Engineer: The target is a rhodanese-like domain-containing protein from a Chloroflexota bacterium: MIQEVDLQRAKELIGEGIPIVDVREQRDYDSAHVPGAVHIPLNDILMDTSILPEGDILFVCNVGVTSRVASEMALAAGRANVYNMSDGTKGWVAEGNPVDSA

The starting nanobody, numbered sequentially: QVQLQESGGGLVQAGSSLRLACAATGSGFRITHAGWYRQAPGKQRGMVAIIADDGATEYADSVKGRFTISRDNAKNTVYLQMNSLKPEDTATYYCHAVTRRPTAGGIIIRLYWGQGTQVTVSS

Predicted structure:
Amino acid sequence: MIQEVDLQRAKELIGEGIPIVDVREQRDYDSAHVPGAVHIPLNDILMDTSILPEGDILFVCNVGVTSRVASEMALAAGRANVYNMSDGTKGWVAEGNPVDSA
Amino acid sequence: QVQLQESGGGLVQAGSSLRLACAATGSGFRITHAGWYRQAPGKQRGMVAIIADDGATEYADSVKGRFTISRDNAKNTVYLQMNSLKPEDTATYYCHAVTRRPTAGGIIIRLYWGQGTQVTVSS
Repeated sequence: MIQEVDLQRAKELIGEGIPIVDVREQRDYDSAHVPGAVHIPLNDILMDTSILPEGDILFVCNVGVTSRVASEMALAAGRANVYNMSDGTKGWVAEGNPVDSA
Repeated sequence: QVQLQESGGGLVQAGSSLRLACAATGSGFRITHAGWYRQAPGKQRGMVAIIADDGATEYADSVKGRFTISRDNAKNTVYLQMNSLKPEDTATYYCHAVTRRPTAGGIIIRLYWGQGTQVTVSS
């Protein structure tokens, strides 16, 4: 099942080592992203879910809508637990959390 | 089996409005998510707007407040209302849709893209 998580819960999961997948376009990822997030654009996931990291995944986009699509695809492909950061990268930044850039 | 047909593109003056439509043909499926991407010459294809099954939307910052995505599930059609068009909105606009189709063996999820419709905004 897809678990919608707020920023506090997302930070807890990240602290526990969950793989973070940022599904935005390259330009958005390069500009600012959650530290440790790997970039796998939604279109690539829709074409081939086997490119996703193994295990549970925390999906991130700008506001949680695009990443919910990725979460649905991963769940349909047989993942046991999938997390969607409902506030997205924009919420992450608005709260003053650190970001990386390319 | 499923095909997306875009319509509504054209050549307009800056400040004008256009409404794009993306109709999904076929039967036995439901659109869960749909959206519009655009590509200008020499640029990568970029997200414009996405609409989810529950009606939640996401927009590129460059179009927020000017563009509105909507859907009519009975017609399997997704719309993009584009107001206050600018020359930088000039691009080929592509719709996409993620579909769910129940089968005896489970649910099949597929992604489809339209062929694109040209929007040209002159100054």

Analyst: Every structure and binding outcome here is computed, not measured.

Engineer: The first step combines I50L, A56G, T57S and E58L in CDR2. Binder Ile50 rests on target Thr66, while Ala56 and Thr57 graze target Val65. Glu58 lies against target Val63 and Val65 and hydrogen-bonds to Thr66. Is this variant predicted to bind more strongly than the starting design?

Analyst: No, weaker, with no reliable placement. Leucine cannot make Glu58's hydrogen bonds, which may matter, but the mutations cannot be judged separately.

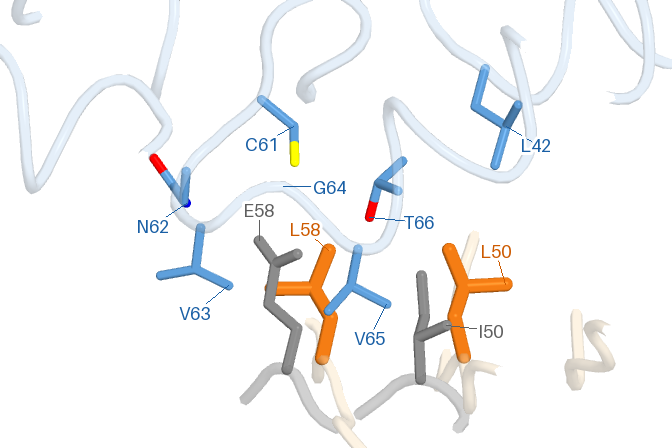
E58L and I50L near target Val63, Val65 and Thr66, with old side chains gray, new ones orange and target residues blue. These views use one predicted model apiece and draw its polar contacts as dashes; the text follows the consensus of the predictions, so the two can differ.

Engineer: Next come I50L, A52W, E58D and I109P. Besides the Ile50 and Glu58 contacts, binder Ala52 brushes target Val65 and Arg68, and Ile109 in CDR3 meets target Ala76. True or false: this is predicted to outperform the running best.

Analyst: False, it would underperform. Its position is uncertain, so contacts cannot explain why.

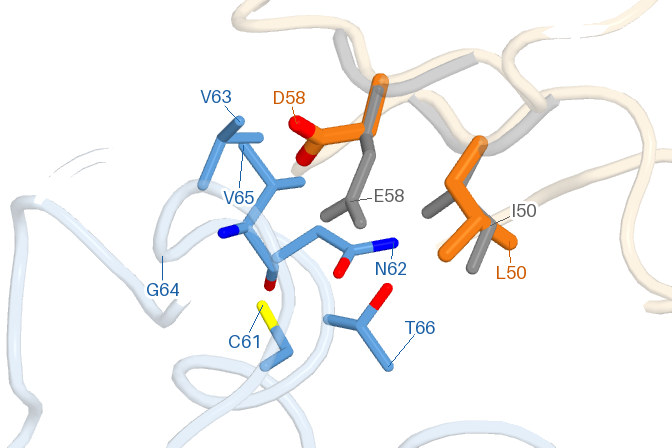
E58D and I50L, laid onto the earlier pose, near target Val63, Val65 and Thr66.

Engineer: Binder Leu111, in CDR3, leans on target Leu46. Summarise the predicted consequence of L111R.

Analyst: Reduced binding, again without a dependable pose. A long, charged side chain may be poorly accommodated beside a hydrophobic residue.

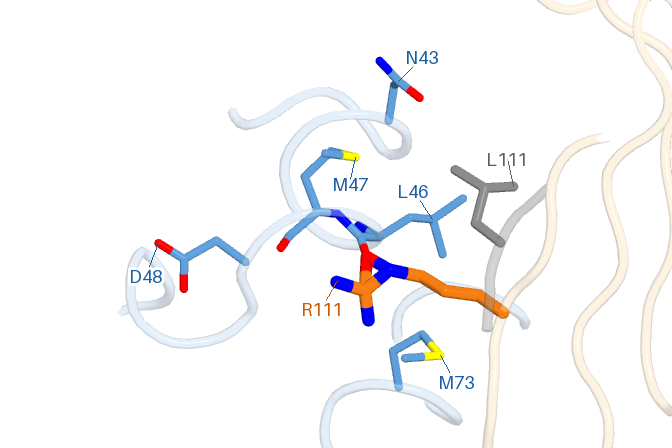
L111R near target Leu46, Met47 and Met73.

Engineer: Evaluate L111N, replacing that same leucine: better binder, worse binder, or equivalent?

Analyst: A far better binder, by prediction, and the new running best. Asn111 sits against target Met73, while binder His96 gains contact with target Leu46 and His33 packs against target Glu72. A compact, neutral side chain may let its neighbors settle closer.

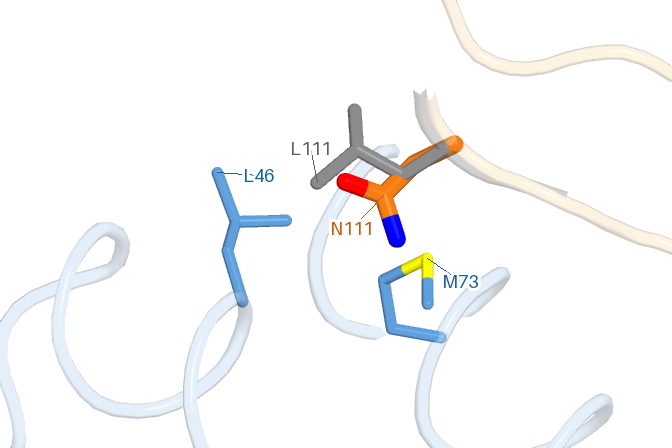
L111N near target Leu46 and Met73, with the old binder laid onto the new pose.

Engineer: Now T32F, I50F, A52W and I109L. Binder Thr32, in CDR1, hydrogen-bonds to target Glu72, and Ile50 covers target Val65, Thr66 and Val69. Ala52 skims target Arg68, and Ile109 touches target Ala76. Is this predicted to bind more strongly than the running best?

Analyst: No, far weaker, and no convincing pose emerges. The added aromatic rings could crowd the interface, though no single mutation can be blamed.

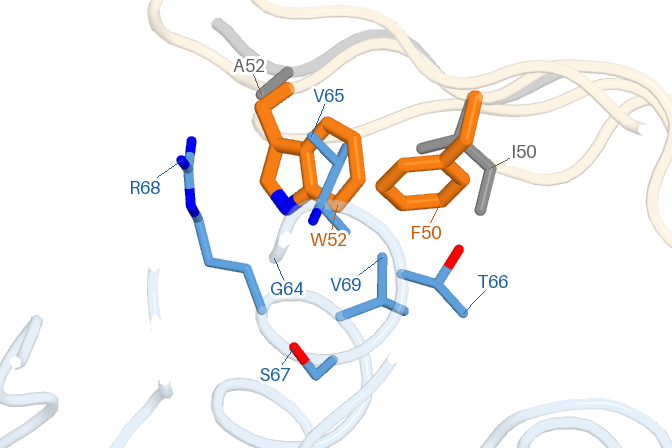
I50F and A52W, laid onto the earlier pose, near target Val65, Thr66, Arg68 and Val69.

Engineer: Binder Asp54, in CDR2, forms a salt bridge with target Arg68. True or false: D54M is predicted to outperform the running best.

Analyst: False, it would underperform. Met54 finds no lasting contact, and binder Met47 loses its backbone hydrogen bond to target Glu25. Removing the arginine's charge partner is the likely cost.

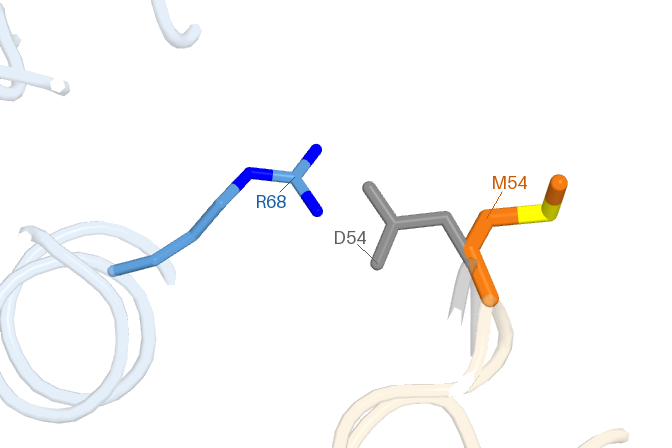
D54M beside target Arg68.

Engineer: Summarise the predicted consequence of E58D alone. Binder Glu58 packs against target Val63 and Val65 and hydrogen-bonds to Thr66's backbone and side chain.

Analyst: Reduced binding. Asp58 keeps target Val65 and a hydrogen bond to Thr66, but loses Val63 and the backbone bond. Binder Ile50 also leaves target Val65. The charge is unchanged, so shorter reach probably matters.

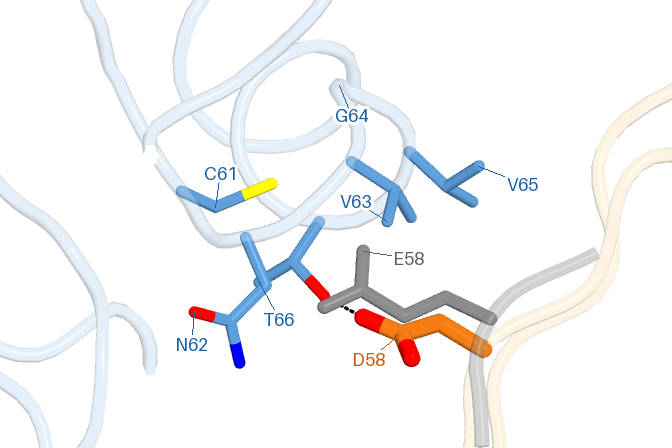
E58D near target Val63, Val65 and Thr66.

Engineer: Evaluate H33F, G55D, I109V and N111Q together: better, worse, or equivalent? Binder His33, in CDR1, lies across target Arg68, Val69 and Glu72, while Gly55 has no stable contact. Ile109 meets target Ala76, and Asn111 meets target Met73.

Analyst: Better in the predictions, so all four carry forward. Phe33 keeps the histidine's partners, Asp55 stays unengaged, and Val109 adds target Glu72. Gln111 touches both target Met73 and Leu46, hydrogen-bonding to the latter's backbone. Binder Glu58 gains a bond to target Asn62's backbone, though Thr32 loses its bond to target Glu72. Glutamine's reach may help, but the credit cannot be divided.

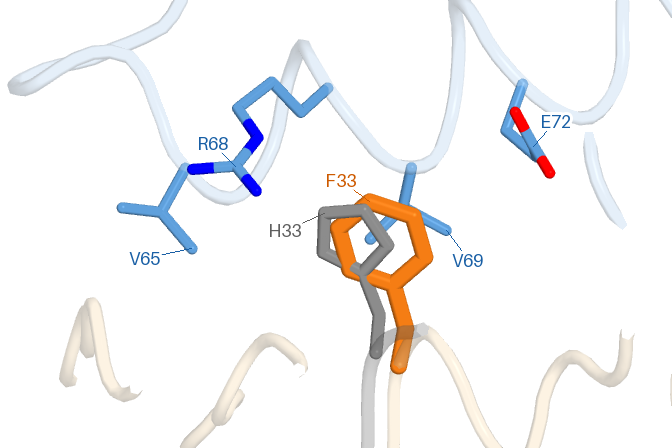
H33F near target Arg68, Val69 and Glu72.

Engineer: Binder Glu58 now hydrogen-bonds to the target backbone at Asn62, Val65 and Thr66. Is E58N predicted to bind more strongly than the running best?

Analyst: No, weaker. Asn58 retains packing against target Val65 and a bond to Thr66, but none of the backbone bonds. Like aspartate, it seems too short for this loop, and it also lacks the charge.

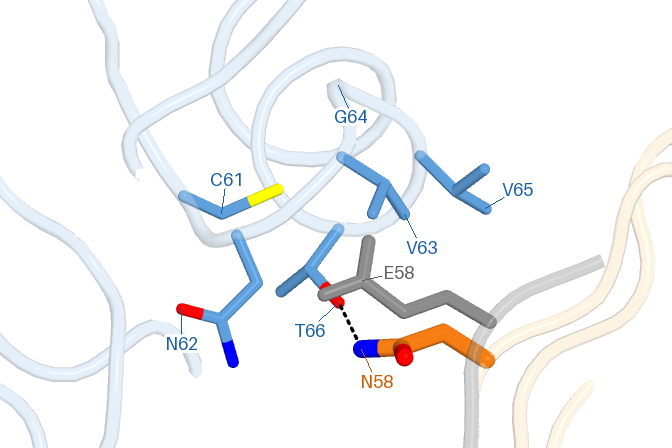
E58N near target Asn62, Val65 and Thr66.

Engineer: Binder Val109 contacts target Glu72 and Ala76. True or false: restoring isoleucine with V109I is predicted to outperform the running best.

Analyst: False, the two would roughly tie, and valine stays. Ile109 adds target Leu75, and binder Thr32 regains its bond to target Glu72. However, binder Glu58 loses target Asn62, and Asp61 loses a salt bridge with target Lys90. Gains and losses may cancel.

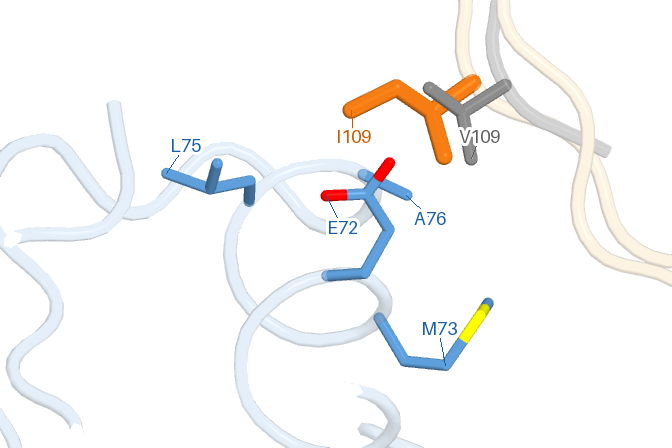
V109I near target Glu72, Leu75 and Ala76.

Engineer: Take I50V, A52S, D54Q and E58Q. Binder Ile50 covers target Val65, Thr66 and Val69, Ala52 grazes target Arg68, Asp54 pairs with that arginine, and Glu58 holds the target backbone. Summarise the predicted consequence.

Analyst: Greatly reduced binding, with a shifted pose. Val50 only brushes target Leu46 and Val69. Ser52 and Gln54 move to target Glu72, and Gln58 to target Val69. Neutralizing both acids may release CDR2, though this step cannot establish that.

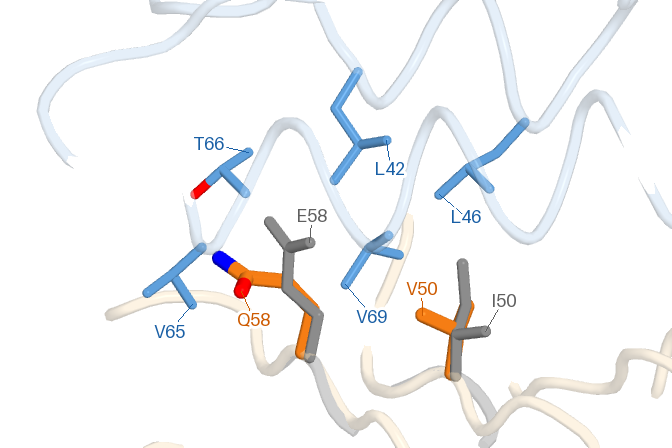
E58Q and I50V near target Leu46, Val65, Thr66 and Val69, with the old binder laid onto the new pose.

Engineer: Evaluate F33W, D53W, E58F and R100K: better, worse, or equivalent? Binder Phe33 spans target Arg68, Val69 and Glu72, and Asp53 has no persistent partner. Glu58 bonds to the target backbone, and Arg100, in CDR3, forms a salt bridge with target Glu72.

Analyst: Far worse by prediction, with no trustworthy placement. Phenylalanine cannot replace Glu58's hydrogen bonds, and the tryptophans add bulk, but the cause is unresolved.

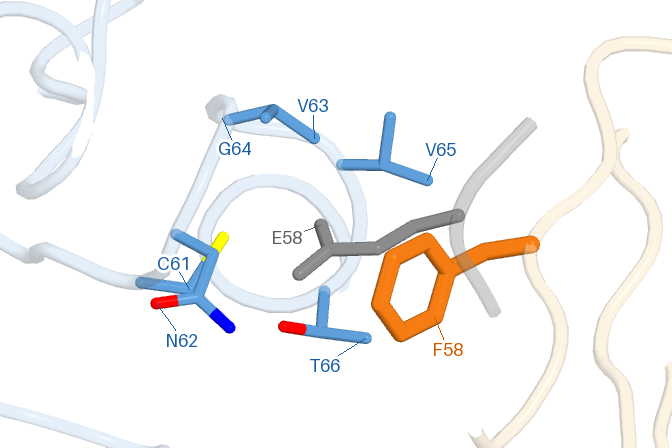
E58F near target Asn62, Val63, Val65 and Thr66.

Engineer: Binder Ala56 lightly touches target Val65 and Arg68. Is A56S predicted to bind more strongly than the running best?

Analyst: No, about equivalent, so alanine remains. Ser56 hydrogen-bonds to target Arg68, but that may do little more than replace a bond to water.

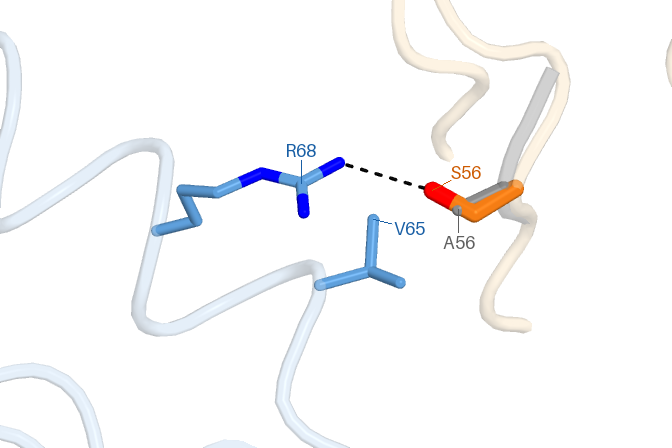
A56S near target Val65 and Arg68.

Engineer: Back to binder Phe33, against target Arg68, Val69 and Glu72. True or false: F33Q is predicted to outperform the running best.

Analyst: False, it would underperform. Gln33 still touches target Arg68 and Val69, and hydrogen-bonds to Glu72 and Val69's backbone. Elsewhere, binder Glu58 loses target Asn62 and Asp61 loses target Lys90. A flat ring probably covers this helix better than a flexible amide.

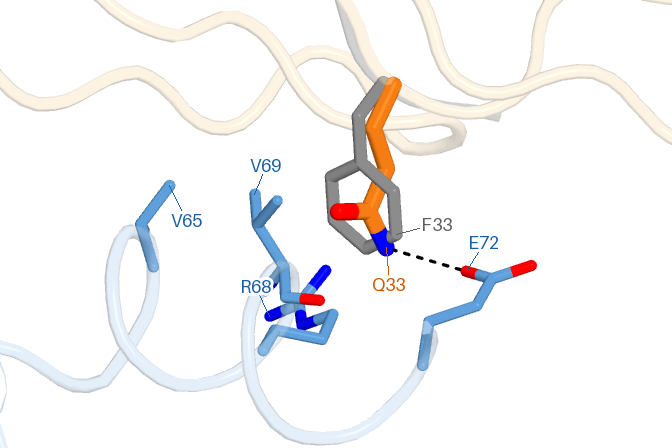
F33Q near target Arg68, Val69 and Glu72.

Engineer: Binder Ile50 sits on target Val65, Thr66 and Val69. Summarise the predicted consequence of I50Y.

Analyst: Enhanced binding, making this the running best. Tyr50 keeps target Thr66 and Val69 and trades Val65 for Leu42, while binder Glu58 adds packing against target Thr66. The longer ring appears to bridge these surfaces. The earlier phenylalanine here came with other mutations, so it does not show that aromatics are unsuitable.

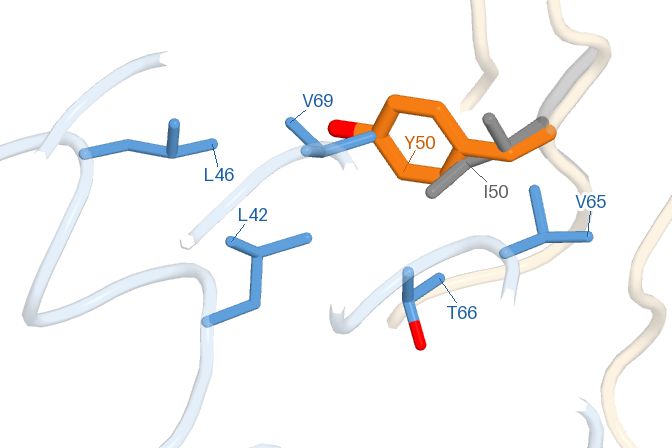
I50Y near target Leu42, Val65, Thr66 and Val69.

Engineer: Binder Ala52 just reaches target Arg68. Evaluate A52L: better, worse, or equivalent?

Analyst: A far worse binder in the predictions. Leu52 presses against target Val65 and Arg68, and binder Asp53 gains a salt bridge with that arginine. However, binder Tyr50 loses target Leu42, and Glu58 loses its bond to target Val65's backbone. The extra bulk probably nudges more useful contacts apart.

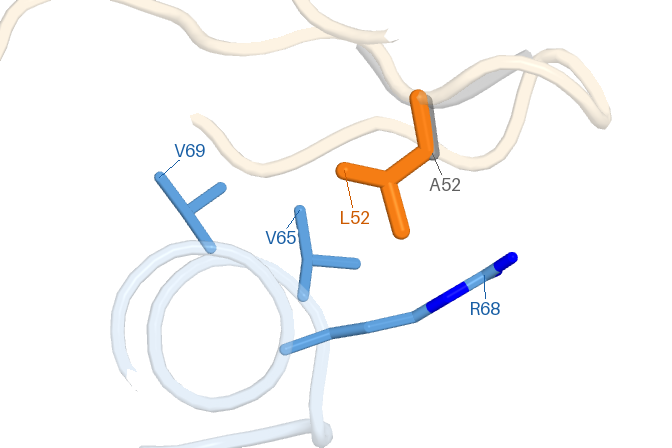
A52L near target Val65, Arg68 and Val69.

Engineer: Which design comes out best overall?

Analyst: The one carrying H33F, I50Y, G55D, I109V and L111Q. It is predicted to bind far better than the start, with a confidently modelled interface: QVQLQESGGGLVQAGSSLRLACAATGSGFRITFAGWYRQAPGKQRGMVAYIADDDATEYADSVKGRFTISRDNAKNTVYLQMNSLKPEDTATYYCHAVTRRPTAGGIIVRQYWGQGTQVTVSS

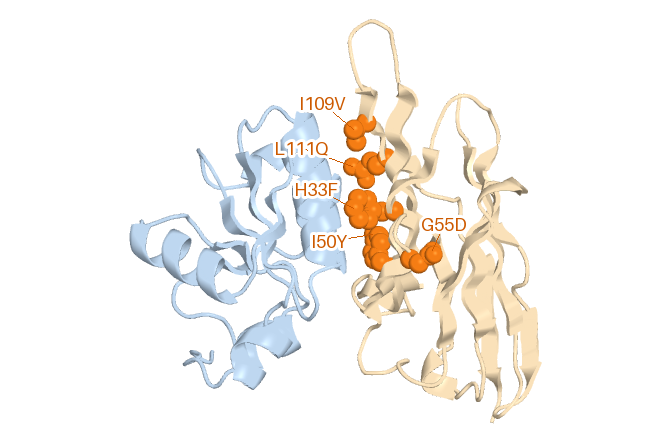
The final complex, with the target pale blue, the binder pale orange and side chains that differ from the start as orange spheres.

Engineer: What does this target want from a binder?

Analyst: The predictions favor glutamate at binder position 58, long enough to reach the target backbone around Val65 and Thr66, and aspartate at 54 opposite target Arg68. They favor phenylalanine at 33 over target Arg68, Val69 and Glu72, and tyrosine at 50 reaching target Leu42. Position 111 suits a neutral amide near target Leu46 and Met73, while 109 accepts valine or isoleucine. Binder Arg100 pairs with target Glu72, though it is never varied alone.

The predictions disfavor shortening residue 58, removing the charge at 54, bulk at 52 and arginine at 111. New contacts may not pay when they displace existing ones.